Nanobody recognition of a deazaflavin-dependent oxidoreductase

The target is a nitroreductase family deazaflavin-dependent oxidoreductase from Streptomycetaceae.

Target sequence: MSERLQRNQLVIDEFRSAGGVVGGDFAGTPLLLLTTTGARTGEQHTMPLLYLKDGERLVVFGANGGREHHPGWYHNLLADPSALVEIGKGSFKVTAAATEGEERARLWAQQLPLTPYFADFATRAGSRIIPVVVLTRSDV

Starting nanobody, numbered sequentially along the chain: QVQLQESGGGLVQPGGSLRLSCAASGSILSFSNMGWYRQPPGKQREWVATIFNSGRTYYADSVKGRFAISRDNAKNTVYLQMNDLKPEDTAVYYCNALKGQALSWGQGTQVTVSS

Predicted starting complex, target first:
């Protein structure tokens, strides 16, 4: 297991044991766990992600630290947009949709003041457009 | 409410150095990140650098290699070491801190780089 995967697992364990509260770099950050179905394997994969609340919708960002490739969870959502979200002590199903055009621009502009280093990630990503993905609750 | 106070600004010649300090009235461990912005004369405020509780840092391209952000948790203070200063670095420098979606800002300190 890579160091990045090991760090993610520690965050997941802390999140679940502390009712969604995580310290360190996530202190004071709105955080969710996103569980997606592996596009190639069919296995479940869980990632901690910061999120932006947009009315009833949740928004996550495929920044992937500015790497030139999309994160695995985004590829998984392209293959199967159904996912599980954990926030706080609750969990629920969502349907994911990537945003484009004016909606993407609005959500990006709303997030950027909170995470200004996303501008650096966007530059380092090169030709890759960082996905801005809306999660809408689907199990009600 | 945590208050932020910048200090260390002043007049410096091109190629010189300054160290800015941002002192918080409470624990800086409660924020997800802290950072520096600057507002050049007649321009919009622009991001300079961010530091996380882990010590991880990010920089705007215009300052990479010249500026270094750091933190001292015991003193509840964040610093910006500015080296090889250029006239383009002239601005009011602001410290900020993020908790959730709430930003706290300092009052600013003037940095002037002039021959």
């Amino acid at each position: 297991m890579s160091e990045r995967l090991q760090r993610n697992q520690l965050v997941i364990d802390e999140f679940r044991s502390a009712g969604g509260v995580v310290g360190g770099d996530f202190a004071g950050t709105p955080l969710l766990l996103l569980t997606t179905t592996g596009a190639r394997t069919g296995e479940q994969h869980t990632m901690p992600l910061l999120y932006l609340k947009d009315g009833e919708r949740l928004v996550v960002f495929g920044a992937n630290g500015g790497r030139e490739h999309h994160p695995g969870w985004y590829h998984n959502l392209l293959a199967d947009p159904s996912a599980l979200v954990e926030i706080g002590k609750g969990s629920f199903k969502v349907t994911a949709a990537a945003t484009e055009g004016e909606e993407r621009a609005r959500l990006w502009a709303q997030q950027l003041p909170l995470t200004p280093y996303f501008a650096d990630f966007a530059t380092r990503a090169g030709s890759r457009i960082i996905p801005v993905v809306v999660l809408t609750r689907s199990d009600v | 409410q945590v208050q932020l106070q910048e200090s260390g600004g002043g007049l410096v010649q091109p190629g010189g150095s300054l160290r800015l300090s941002c002192a918080a009235s409470g624990s800086i461990l409660s924020f997800s990140n802290m950072g520096w912005y600057r507002q050049p004369p007649g321009k919009q405020r622009e991001w300079v650098a961010t530091i996380f509780n882990s010590g991880r840092t990010y920089y705007a391209d215009s300052v990479k290699g010249r500026f270094a952000i750091s933190r001292d948790n015991a003193k509840n203070t964040v610093y910006l070491q500015m080296n090889d200063l250029k006239p383009e670095d002239t601005a009011v420098y602001y410290c900020n801190a993020l908790k959730g979606q709430a930003l706290s800002w300092g009052q600013g300190t003037q940095v002037t780089v002039s021959s």

All structures and outcomes here are computed from models of the binding interface, not measured.

1. The first variant is L98V, in the binder's CDR3, where leucine rests against target L114. It scores far above the starting design and becomes the incumbent. Valine touches the same helical residue, so the contacts alone do not explain the gain. The shorter hydrophobic side chain may fit the available space better.

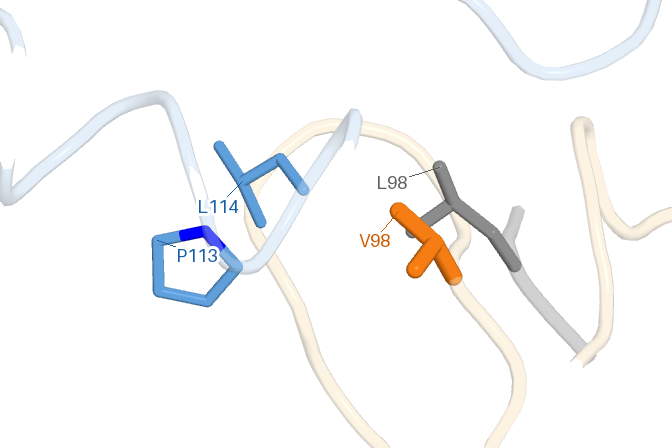
L98V beside target P113 and L114, with the old side chain in gray, the new one in orange and the target residues in blue. Throughout, dashed lines are the polar contacts of just the one model drawn; a bond that most other predictions lack is treated as absent in the text.

2. Y58H/Q101R alters CDR2, where Y58 lies against target Y117 and F121, and CDR3, where Q101 touches target L52, K53 and L114 and hydrogen bonds to the K53 backbone. Predicted binding is improved, and both substitutions are carried forward. H58 keeps the aromatic contacts and adds a hydrogen bond to target D120, while R101 meets target P30, K53 and L114 without the backbone bond. Elsewhere, binder N53 gains hydrogen bonds to target G24 and D25. The added polar contacts may help, but neither substitution can be credited alone.

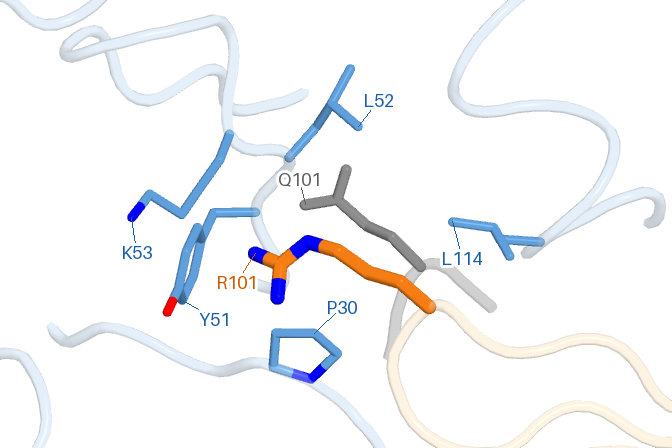
Q101R with target P30, Y51, L52, K53 and L114.

3. In CDR2, F52D/S54Y replaces a phenylalanine that touches target D25 and Y117 and a serine that hydrogen bonds to D25 through both backbone and side chain. The variant is a far poorer predicted binder than the incumbent and is dropped. It yields no reliable model of the complex. Repulsion between the new aspartate and target D25, or crowding by the tyrosine, could be responsible.

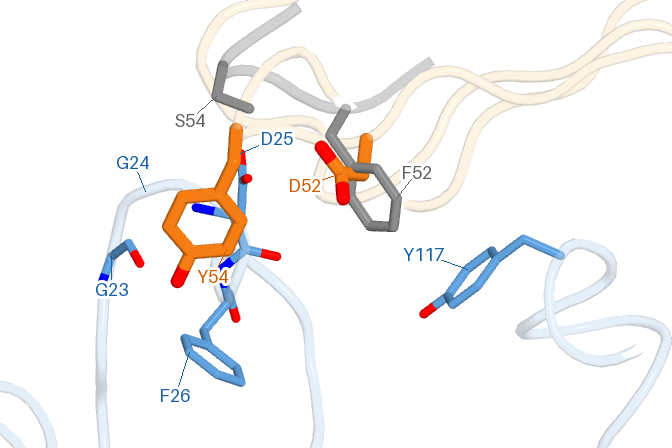
F52D/S54Y laid onto the earlier design's pose, with target G23, G24, D25, F26 and Y117.

4. V98L returns leucine to the CDR3 position where valine contacts target L114. Predicted binding is greatly reduced, so valine stays. Leucine still reaches L114, but binder N33 loses its hydrogen bond to that residue's backbone. The longer side chain may disturb this nearby polar contact.

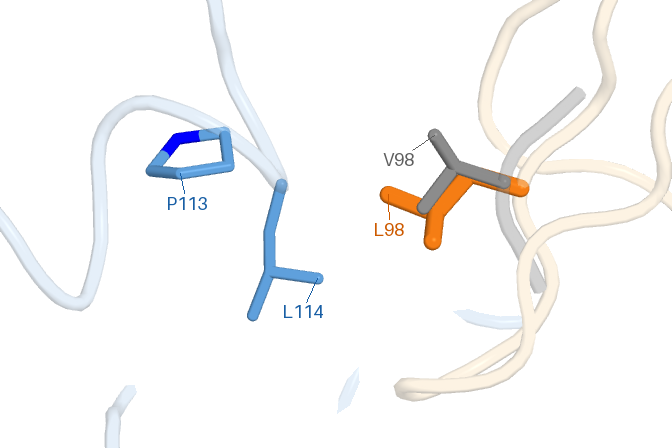
V98L with target P113 and L114.

5. F52L puts an aliphatic side chain in place of the CDR2 ring that lies against target D25 and Y117. The substitution is predicted to boost binding and joins the incumbent. Leucine keeps only the Y117 contact, and its neighbors adjust: binder N33 now touches Y117 while binder T50 no longer does, and binder S32 meets target G28. The backbone hydrogen bonds from binder N53 and S54 to D25 are lost. A smaller, still hydrophobic residue may let CDR1 settle closer to the target.

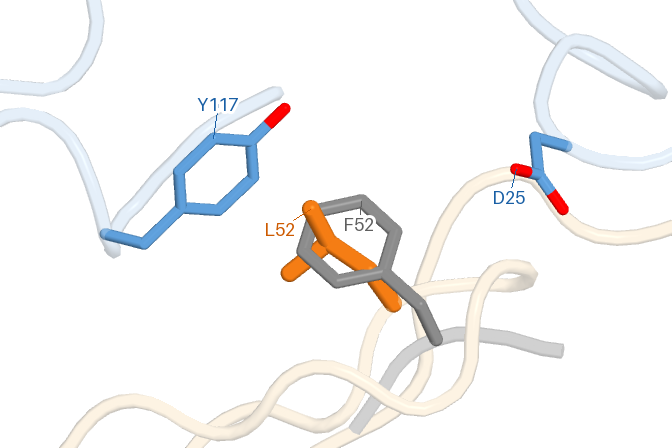
F52L with target D25 and Y117.

6. R101D reverses the charge of a CDR3 residue that, in the incumbent, leans on target K53. Predicted binding is essentially unchanged, and arginine is retained. The aspartate only grazes target L114 and forms no salt bridge with K53. Neither the arginine's charge nor its contact appears to contribute much.

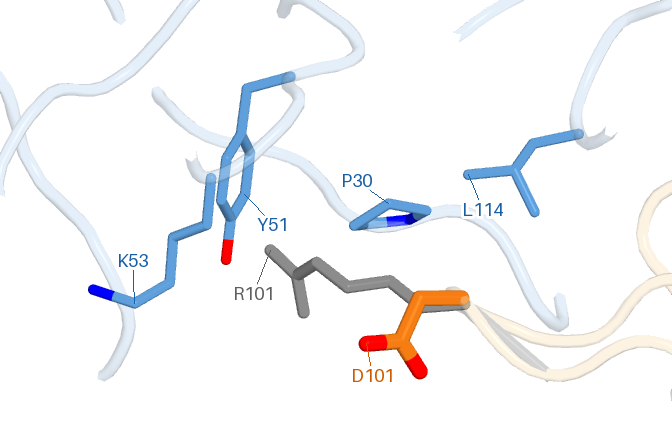
R101D with target P30, Y51, K53 and L114.

7. N53G/Y59F changes CDR2, where N53 hydrogen bonds to the backbone of target G24 and Y59 lies at the fringe of target D120. The variant scores below the incumbent and is set aside. Glycine has only a faint contact with G24, F59 remains peripheral, and binder N33 parts from target Y117. Loss of the asparagine's hydrogen bond is a plausible cause, although the two substitutions are not separated.

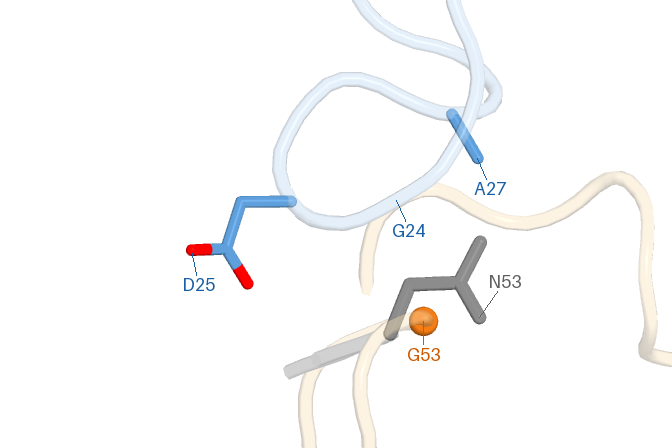
N53G with target G24, D25 and A27.

8. S32D/N53S alters two residues facing the same target loop. S32, in CDR1, shares a backbone hydrogen bond with target A27 and nestles against G28 and T29, while binder N53 bonds to the target's G24 backbone. The pair is predicted to diminish binding sharply and is not kept. No dependable binding geometry emerges, leaving the part played by each substitution unclear.

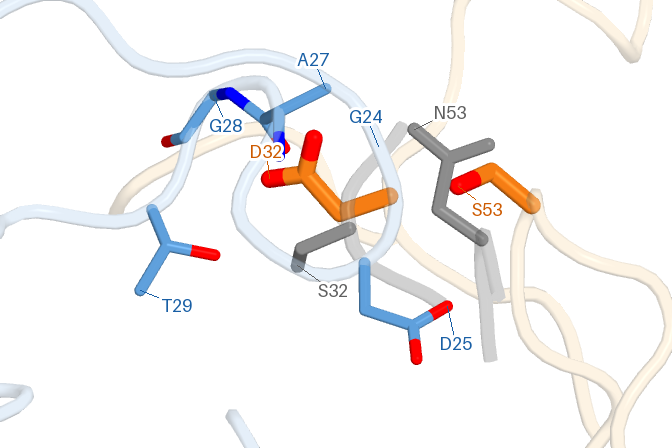
S32D/N53S with target G24, D25, A27, G28 and T29.

9. S32D is next made alone, at the serine that adjoins target A27, G28 and T29. It scores far below the incumbent, which stands. Again the binder cannot be placed with confidence, so this substitution is enough by itself to disrupt the prediction. A larger, charged side chain is probably hard to accommodate and keep solvated where the two backbones come so close.

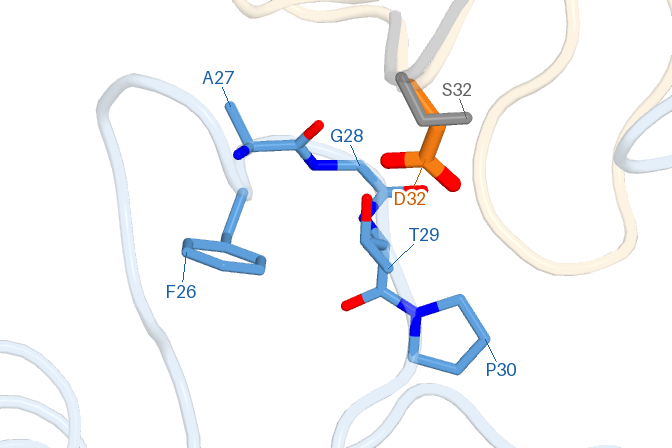
S32D laid onto the earlier design's pose, with target F26, A27, G28, T29 and P30.

10. N53M/K99H replaces the CDR2 asparagine bonded to target G24 and a CDR3 lysine that brushes target G28. Predicted binding is reduced, and neither substitution is adopted. Methionine rests on target A27 without the G24 bond, and H99 stays marginal. Binder S54 and R56 gain a hydrogen bond and a salt bridge, respectively, to target D25. These gains apparently fail to offset the losses, which include the bond from binder H58 to target D120 and the contact of binder N33 with target Y117.

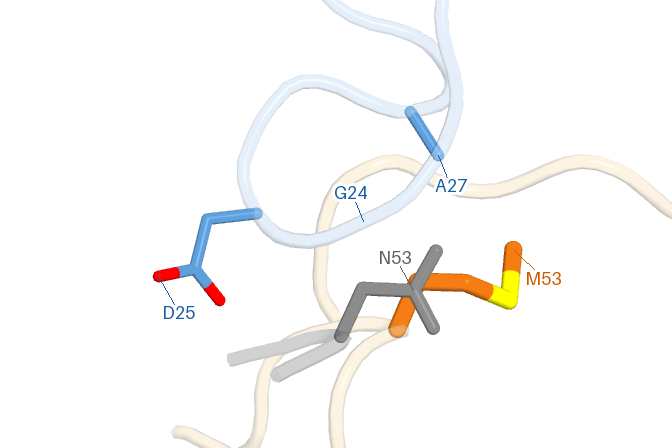
N53M, from the N53M/K99H variant, with target G24, D25 and A27.

11. G100N adds a side chain to the CDR3 glycine whose backbone hydrogen bonds to that of target G28. The variant scores about level with the incumbent, so glycine remains. The bond survives, N100 lies against G28, and binder R101 gains contact with target P30 and a hydrogen bond to target Y51. The backbone pairing may be what matters here, since the extra contacts bring no evident benefit.

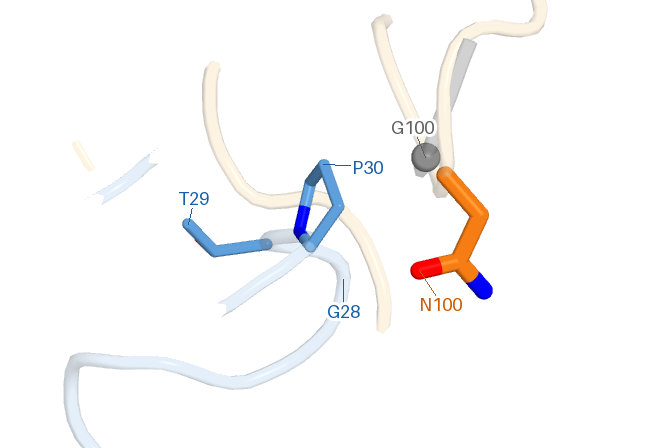
G100N with target G28, T29 and P30.

12. N53M alone exchanges the amide bonded to the backbone of target G24 for a thioether side chain. This is a poorer predicted binder, and the incumbent holds. As in variant 10, methionine lies on target A27, binder S54 bonds to target D25, and binder N33 loses touch with target Y117. Nonpolar contact with this loop seems an inadequate replacement for the asparagine's hydrogen bond.

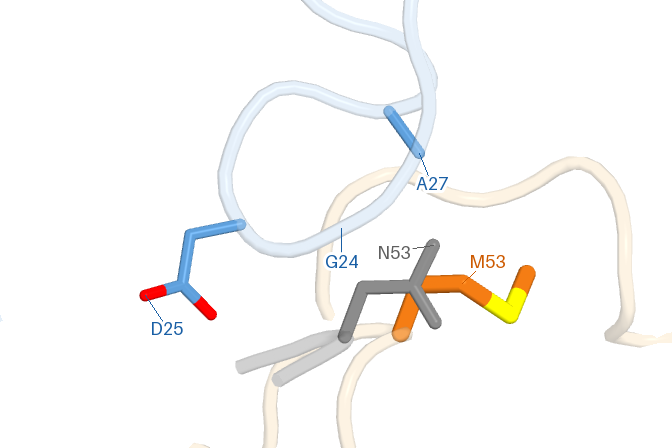
N53M with target G24, D25 and A27.

13. S30G removes a CDR1 side chain at a position that only skims target A27 and G28. The substitution is predicted to diminish binding and is discarded. Glycine still skims G28, but binder N53 loses its bond to target G24, and binder T50 replaces N33 against target Y117. The effect is probably indirect, with a more flexible CDR1 changing how the neighboring residues sit.

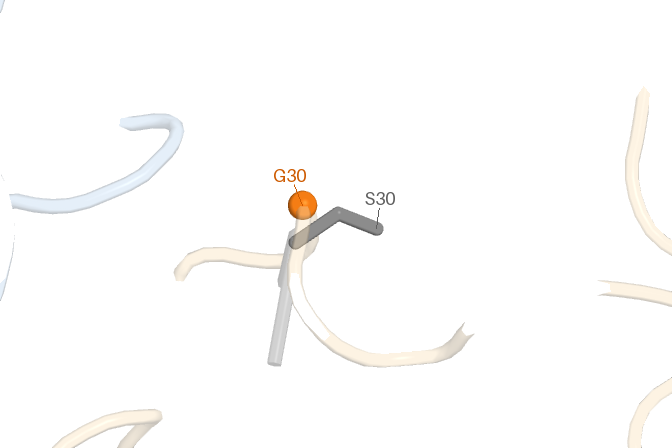
S30G, with no target residue close enough to be drawn.

14. N53Y/L103V enlarges the CDR2 residue bonded to target G24 and shortens a CDR3 leucine that covers target P113 and L114. Predicted binding is greatly reduced, and the incumbent is kept. Tyrosine lies against G24 and A27 without the hydrogen bond, and valine scarcely reaches the helix. Binder S32 and N33 also lose their contacts with target T29 and Y117, respectively. Either substitution could contribute, one at the target's loop and the other at its helix.

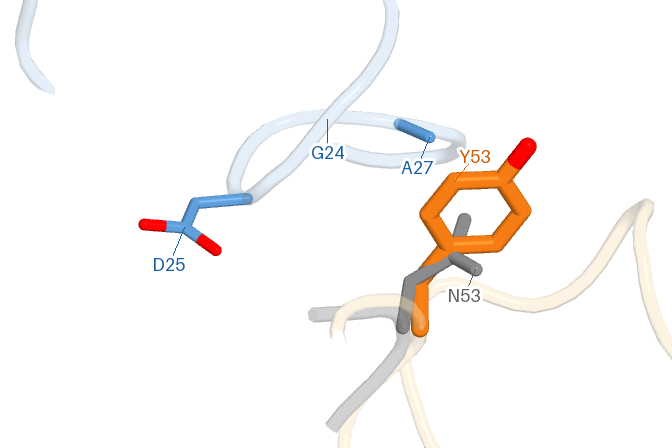
N53Y with target G24, D25 and A27.

15. N33L places a nonpolar residue of similar size in CDR1, where asparagine hydrogen bonds to the backbone of target L114 and touches Y117. The variant scores far below the incumbent and is rejected. No trustworthy pose is available to inspect, but a leucine side chain cannot form that hydrogen bond, which suggests that the amide matters.

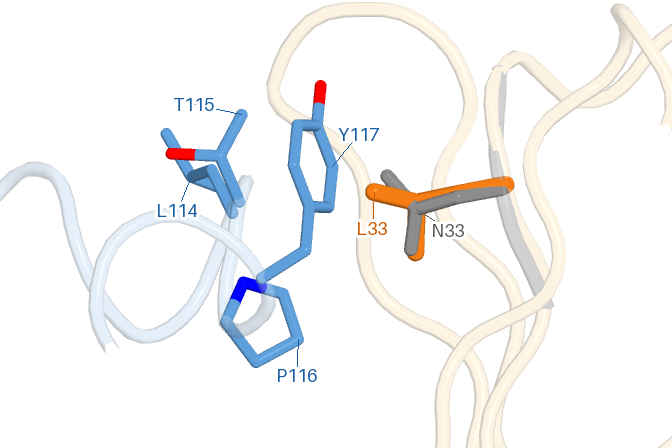
N33L laid onto the earlier design's pose, with target L114, T115, P116 and Y117.

The best design overall is variant 5, which carries F52L/Y58H/L98V/Q101R. It is a far better predicted binder than the starting nanobody, and its interface is modelled with confidence.

Final sequence: QVQLQESGGGLVQPGGSLRLSCAASGSILSFSNMGWYRQPPGKQREWVATILNSGRTHYADSVKGRFAISRDNAKNTVYLQMNDLKPEDTAVYYCNAVKGRALSWGQGTQVTVSS

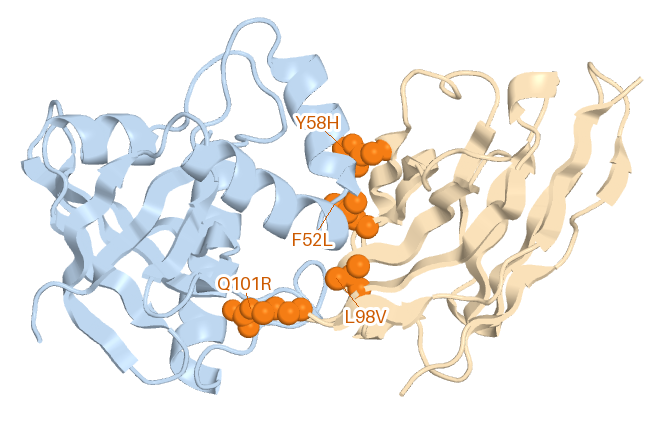
The whole final complex, with the target in pale blue, the binder in pale orange and the side chains that differ from the start as orange spheres.

The predictions favor a binder that engages both the target's G24–T29 loop and its helical surface from P113 to F121. At the loop, they favor compact polar residues and hydrogen bonds to the target backbone: binder S32 pairs with A27, N53 with G24, and G100 with G28. Asparagine is preferred at position 53, although methionine is the only alternative tested alone. Position 100 also accepts asparagine, and position 101 tolerates either charge.

At the helical surface, fit appears to count for more than bulk. The binder does better with valine than leucine at 98, against target L114, and with leucine than phenylalanine at 52, against target Y117. Binder N33 reaches both of these target residues and appears to need its amide. Binder Y37, W47 and L103 supply further hydrophobic contact, while H58 and K64 give target D120 polar partners, though none of these is tested in isolation.

The predictions argue against aspartate at binder position 32, leucine at 33 or 98, methionine at 53 and glycine at 30. They also disfavor F52D/S54Y, N53G/Y59F and N53Y/L103V, each of which can be judged only as a pair.